# Editing an antibody against a clostridial thioredoxin-like protein

The target was a thioredoxin-like fold domain-containing protein from Clostridia.

Target sequence: MAVDVVVFGTTAPSSGCGCCSTACCDPRQSMEKEAGGLKGSLVERFGEGVRFRYVDIMSKEMKDYPEIQKILNRVHLPLTVINGKPSFHGGLSVEKIAGAVSELLK

Starting antibody Fv, numbered sequentially along each chain: VH: QVQLQESGPGLVKPSETLSLTCTVSGSSLSGYEWHWVRQPPGKGLEGLGVIDSNGLSGYNSALMSRVTISKDNSKSQVSLKMSSLTAADTAVYYCARHDDKTGETVWGQGTTVTVSS VL: DIQMTQSPSSLSASLGDRVTISCSASQGIDNRLNWYQQKPDGTVKLLIYYASSLASGVPSRFSGSGSGTDYTLTISSLQPEDIATYYCQQDKLLPATFGGGTKLEIK

Every structure and outcome here reflects a computer's prediction of the interface, and none was measured in a lab.

## Round 1: heavy-chain Asp100→Glu + light-chain Leu93→Ile

Relative to the starting design, heavy-chain Asp100→Glu + light-chain Leu93→Ile strengthened the predicted association with the target. In CDR-H3, the longer glutamate kept the salt bridge to target Arg74 and also rested against that residue. In CDR-L3, isoleucine sat against target Arg74 and His76, as leucine had.

Elsewhere, backbone hydrogen bonding to target His89 shifted from heavy-chain Gly58 to Tyr59, and light-chain Asp1 gained a hydrogen bond to target His76. Neither replacement could be credited alone. Both were carried forward as the baseline, the best design so far.

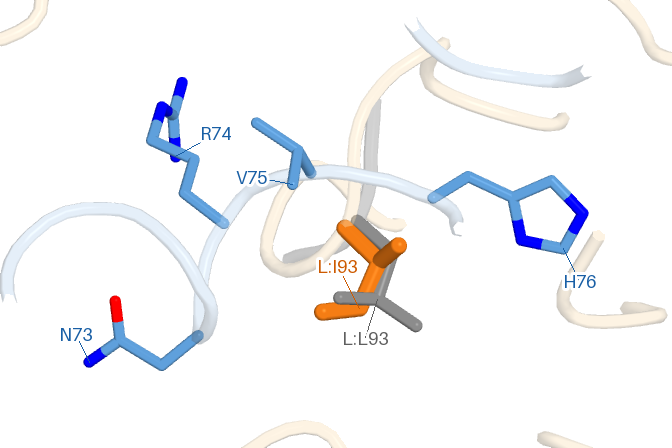
Light-chain Leu93→Ile, with the old side chain in gray, the new one in orange, and target Asn73, Arg74, Val75 and His76 in blue. Each close-up shows one of several predicted models, with close polar atoms joined by dashes; a bond that most other predictions lack is treated as absent in the text.

## Round 2: heavy-chain Ser57→Pro + light-chain Ile93→Tyr

After heavy-chain Ser57→Pro + light-chain Ile93→Tyr, predicted binding was sharply reduced. Ser57, in CDR-H2, had paired its backbone with target Ser87 and His89, while Ile93 had leaned on target Arg74 and His76. The variant could not be placed reliably. Proline lacks a backbone NH and tyrosine is bulky, so either could have been responsible.

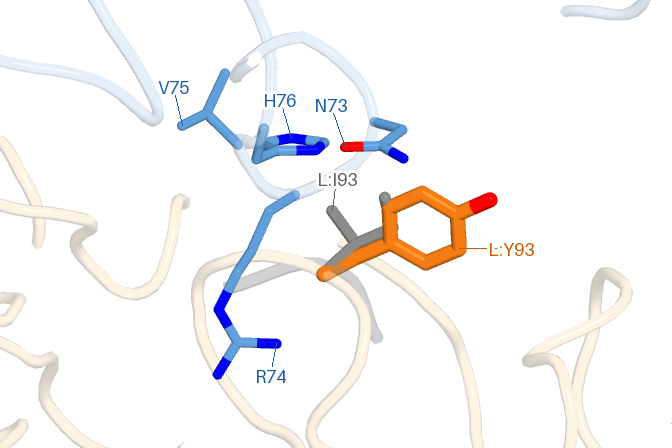
Light-chain Ile93→Tyr, laid onto the earlier design's pose beside target Asn73 through His76.

## Round 3: heavy-chain Asn54→Ser + Tyr59→Asp

The heavy-chain Asn54→Ser + Tyr59→Asp variant was expected to bind far more weakly than the baseline. Within CDR-H2, Asn54 had only grazed target Lys85, whereas Tyr59 had bonded to the backbone of target His89 and lain against target Lys96. No dependable complex emerged. Losing the aromatic ring was a plausible cause, although the two replacements were not separated.

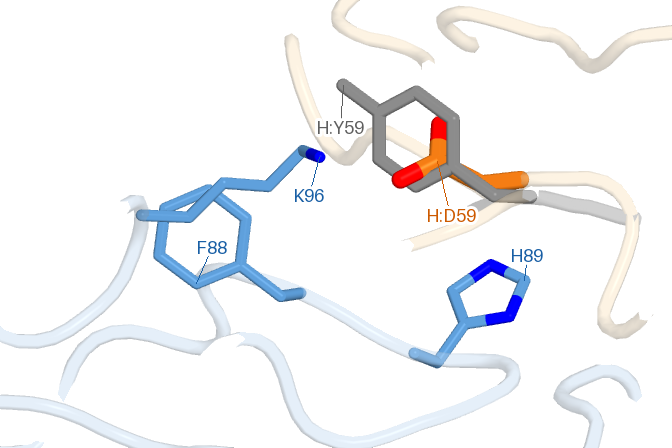
Heavy-chain Tyr59→Asp, overlaid on the earlier pose with target Phe88, His89 and Lys96.

## Round 4: light-chain Asp91→Asn

With light-chain Asp91→Asn, computed binding worsened. This CDR-L3 position lost its negative charge but kept its backbone hydrogen bond to target Arg74. The visible losses lay elsewhere, in the hydrogen bonds from heavy-chain Tyr59 to target His89 and from light-chain Asp1 to target His76. That suggested a subtle shift in how the antibody sat.

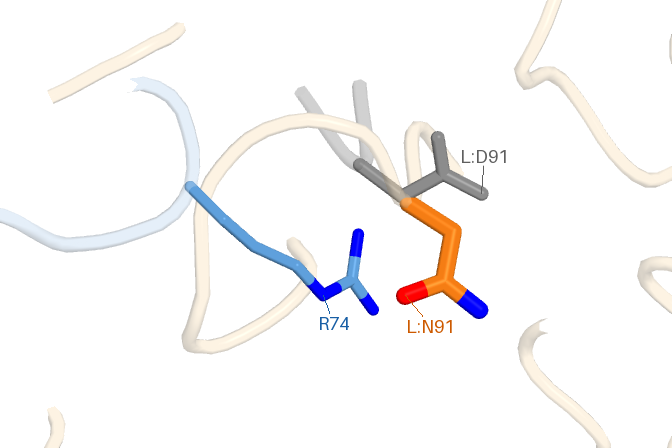
Light-chain Asp91→Asn beside target Arg74.

## Round 5: light-chain Ile93→Tyr

Compared with the baseline, light-chain Ile93→Tyr alone greatly weakened the modelled association. Isoleucine had fitted against target Arg74 and His76, but tyrosine left no trustworthy binding arrangement. This replacement was therefore damaging even without the proline of round 2. The site had accommodated leucine and isoleucine, so the larger, rigid ring probably did not fit.

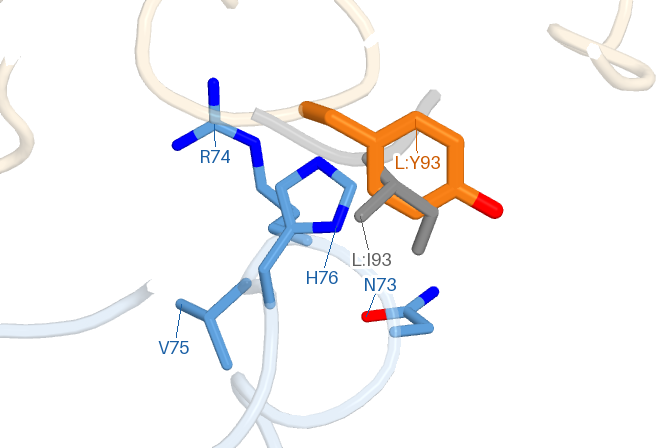
Light-chain Ile93→Tyr with target Asn73, Arg74, Val75 and His76.

## Round 6: light-chain Lys92→His

Predicted binding after light-chain Lys92→His was much reduced. Both residues merely brushed target Asn73 and Arg74 from CDR-L3. Neighboring Ile93 gained contact with target Val75, while the hydrogen bonds from heavy-chain Tyr59 to target His89 and light-chain Asp1 to target His76 disappeared. Lysine may have mattered more for positioning the loop than for touching the target.

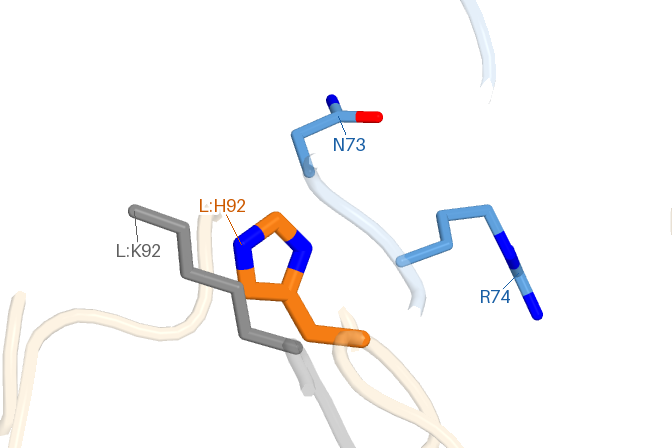
Light-chain Lys92→His near target Asn73 and Arg74.

## Round 7: heavy-chain Glu100→Trp

The heavy-chain Glu100→Trp variant was predicted to bind much more weakly than the baseline. Tryptophan still lay against target Arg74 but could not form the salt bridge. Heavy-chain Tyr59 and light-chain Asp1 also lost their hydrogen bonds to target His89 and His76, respectively. Aspartate and glutamate had both paired with the arginine, suggesting that charge mattered more here than bulk.

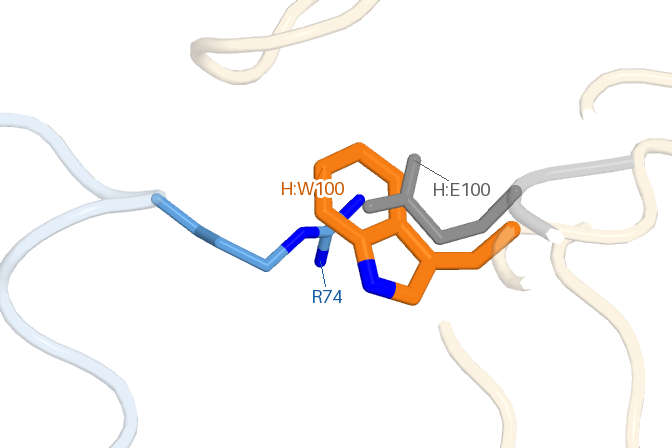
Heavy-chain Glu100→Trp beside target Arg74.

## Round 8: light-chain Asp91→Glu + Ile93→Val

For light-chain Asp91→Glu + Ile93→Val, the computed consequence was far worse binding. Glu91 retained the backbone hydrogen bond to target Arg74. The smaller Val93 touched target Val75 and His76, giving up isoleucine's contact with Arg74. The same heavy-chain Tyr59 and light-chain Asp1 bonds vanished again. A looser fit around the arginine might explain this, but neither replacement was tested alone.

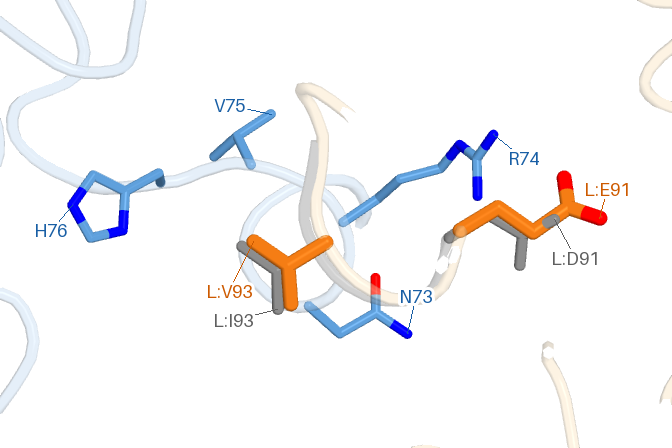
Light-chain Asp91→Glu + Ile93→Val with target Asn73 through His76.

## Round 9: heavy-chain Thr105→Ala

Relative to the baseline, heavy-chain Thr105→Ala strengthened the predicted association. Neither residue at this CDR-H3 position made lasting contact with the target, so the contacts did not explain the gain. A smaller side chain might have helped the loop settle. Ala105 joined heavy-chain Glu100 and light-chain Ile93 in the new baseline.

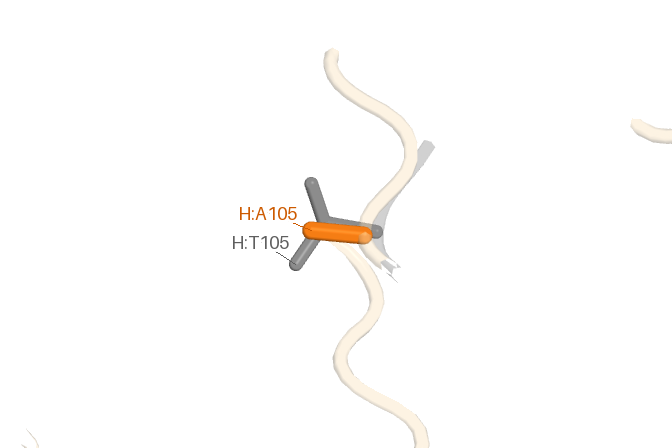
Heavy-chain Thr105→Ala, with no target residue close enough to draw.

## Round 10: heavy-chain Tyr32→Ala + light-chain Asp91→Asn

After heavy-chain Tyr32→Ala + light-chain Asp91→Asn, predicted binding was roughly unchanged, and the baseline stayed. Neither tyrosine nor alanine at the CDR-H1 position engaged the target consistently. Asn91 kept the backbone hydrogen bond to target Arg74, and heavy-chain Glu100 gained one to the same residue. The penalty of round 4 was absent, but both the baseline and the accompanying replacement differed, leaving the reason open.

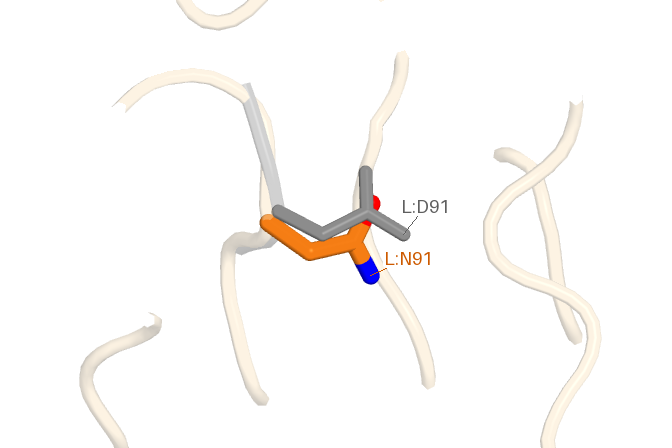
Light-chain Asp91→Asn, with no target residue near enough to appear.

## Round 11: heavy-chain Ser53→Asp

The heavy-chain Ser53→Asp variant was expected to show far weaker binding than the baseline. Neither residue held a stable contact with the target, so the contacts offered no explanation. The added charge may have disturbed CDR-H2, whose later residues ran alongside a target strand.

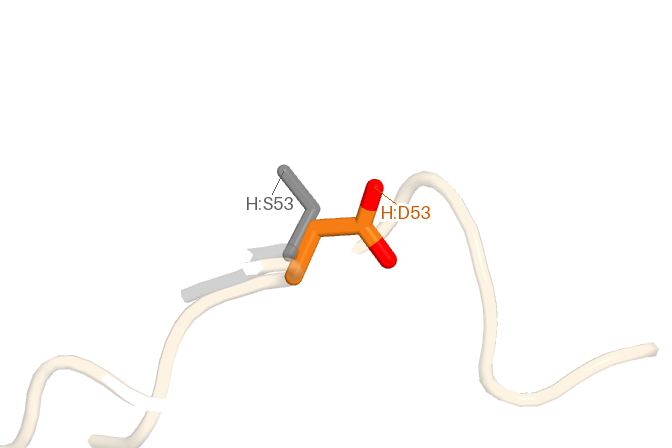
Heavy-chain Ser53→Asp, with no target residue within drawing range.

## Round 12: light-chain Arg32→Lys

With light-chain Arg32→Lys, computed binding held about level. The CDR-L1 arginine had placed a positive charge close to target Arg74. Lysine made no persistent target contact, and light-chain Asp91 gained a salt bridge to Arg74. However, light-chain Asp1 lost a backbone hydrogen bond to target His76. These changes may have offset each other, and the replacement was not kept.

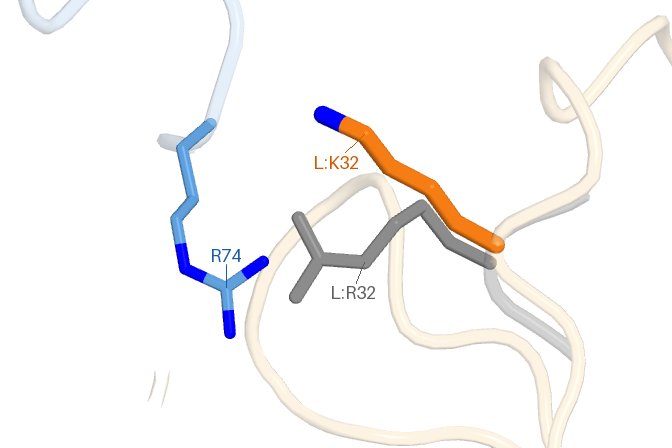
Light-chain Arg32→Lys near target Arg74.

## Round 13: heavy-chain Tyr59→Arg

Against the baseline, heavy-chain Tyr59→Arg severely weakened the modelled association. Tyrosine had rested on target Lys96 while its backbone paired with target His89, and the variant had no reliable placement. Charge repulsion from Lys96 was possible, but aspartate here had also fared badly as part of round 3. Loss of the aromatic surface would fit both results.

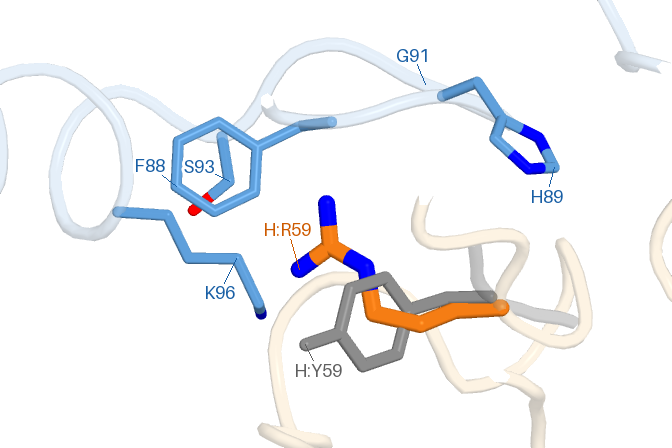
Heavy-chain Tyr59→Arg, laid onto the earlier pose with target Phe88, His89, Gly91, Ser93 and Lys96.

## Round 14: light-chain Arg32→Lys + Asp91→Asn

Predicted binding after light-chain Arg32→Lys + Asp91→Asn was essentially unchanged, and the pair was not adopted. This time Lys32 remained near the like-charged target Arg74, as arginine had, while Asn91 preserved the backbone hydrogen bond to it. As in round 10, a negative charge at position 91 appeared dispensable in some settings.

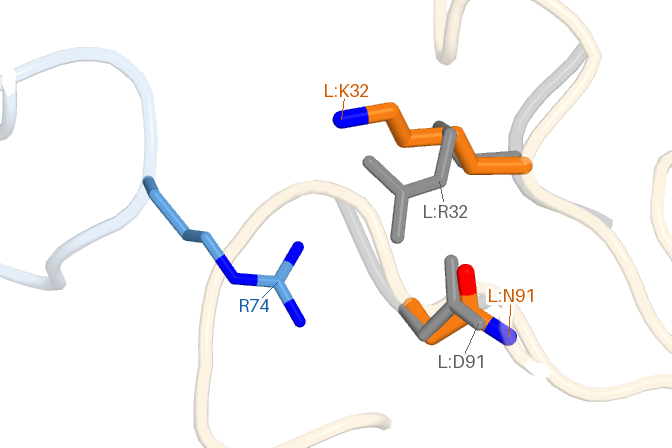
Light-chain Arg32→Lys + Asp91→Asn with target Arg74.

## Round 15: heavy-chain Asn54→Asp

The heavy-chain Asn54→Asp variant was predicted to bind far less well than the baseline. An acid near target Lys85 might have looked attractive, but aspartate only skimmed it, as asparagine had, and formed no salt bridge. The contacts left the drop unexplained. Together with round 11, it suggested that this part of CDR-H2 tolerated negative charge poorly.

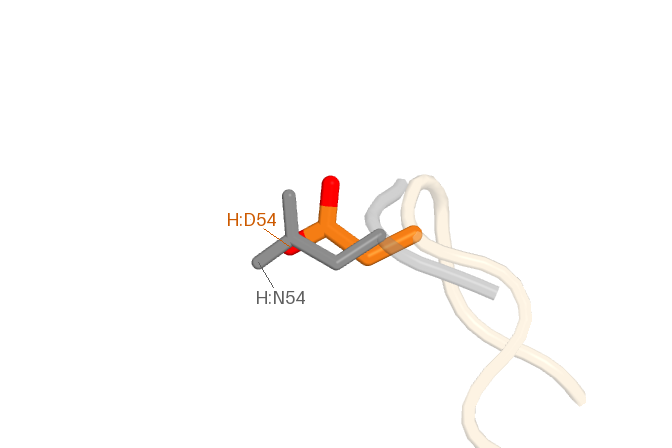
Heavy-chain Asn54→Asp, with no target residue close enough to show.

## Round 16: heavy-chain Ser57→Thr

For heavy-chain Ser57→Thr, the computed result was worse binding. Threonine kept the backbone pairing with target Ser87 and His89 and even added a hydrogen bond to the Ser87 backbone. However, heavy-chain Tyr59 lost its backbone bond to target His89. The branched side chain may have nudged the paired backbones out of alignment, costing more than the new bond provided.

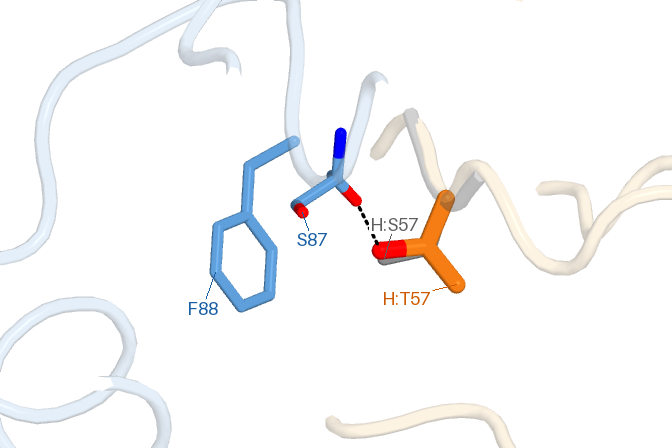
Heavy-chain Ser57→Thr beside target Ser87 and Phe88.

## Round 17: light-chain Lys92→Leu

Relative to the baseline, light-chain Lys92→Leu greatly weakened the predicted association. Lysine had made only glancing contact with target Asn73 and Arg74, yet the leucine variant yielded no convincing complex. Since histidine had also fared badly, lysine's charge or flexibility may have supported the shape of CDR-L3.

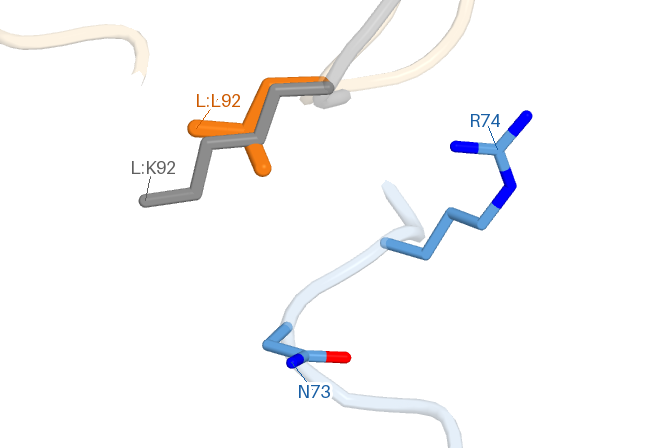
Light-chain Lys92→Leu, overlaid on the earlier pose near target Asn73 and Arg74.

## Round 18: heavy-chain Ser57→Pro + Gly58→Arg

After heavy-chain Ser57→Pro + Gly58→Arg, modelled binding fell steeply. Ser57 had paired with the backbone of target Ser87 and His89, and Gly58 had lightly touched His89. The variant's position on the target was uncertain. Proline could have broken the pairing, or arginine could have crowded the space around glycine, and this round could not distinguish the two.

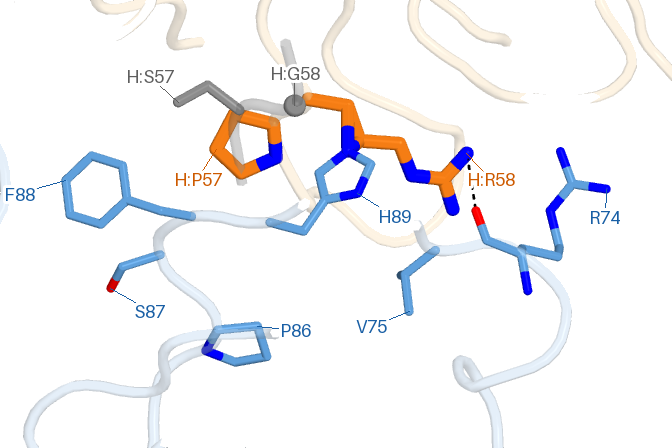
Heavy-chain Ser57→Pro + Gly58→Arg with target Arg74, Val75 and Pro86 through His89.

## The best design

The best design came from round 9 and carried heavy-chain Asp100→Glu + heavy-chain Thr105→Ala + light-chain Leu93→Ile. It was predicted to bind far better than the start, with a confidently modelled interface.

Final sequence: VH: QVQLQESGPGLVKPSETLSLTCTVSGSSLSGYEWHWVRQPPGKGLEGLGVIDSNGLSGYNSALMSRVTISKDNSKSQVSLKMSSLTAADTAVYYCARHDEKTGEAVWGQGTTVTVSS VL: DIQMTQSPSSLSASLGDRVTISCSASQGIDNRLNWYQQKPDGTVKLLIYYASSLASGVPSRFSGSGSGTDYTLTISSLQPEDIATYYCQQDKILPATFGGGTKLEIK

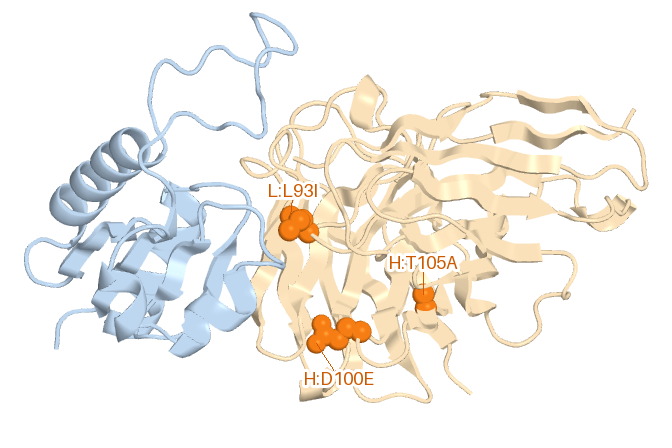
The whole final complex, with the target in pale blue, the antibody in pale orange and the side chains that differ from the start as orange spheres.

## What this target wants from a binder

Around target Arg74 and His76, the predictions favored acidic side chains combined with medium-sized aliphatic ones. Heavy-chain Glu33 and Glu100 formed salt bridges to Arg74, while light-chain Ile93 and Leu94 lay against it. Light-chain Asp91 and Leu94 added backbone hydrogen bonds to the arginine, and light-chain Asp1 and Ile93 engaged His76.

From target Pro86 to Lys96, they favored undisturbed backbone pairing through a small serine at heavy-chain 57 and an aromatic tyrosine at 59, with heavy-chain Leu56 covering the target strand. Heavy-chain framework residues Met64 and Val67 made backbone hydrogen bonds to target Lys96. Several of these positions, including heavy-chain Glu33 and Leu56, were never varied, so their importance rested on modelled contacts alone.

Away from the main contacts, the predictions favored alanine at heavy-chain 105 and lysine at light-chain 92. In the heavy chain, they disfavored aspartate at 53 or 54, threonine at 57, arginine at 59 and tryptophan at 100, and both pairs containing Pro57 fared badly. In the light chain, they disfavored tyrosine at 93 and histidine or leucine at 92, and no variant that replaced Asp91 improved on its baseline.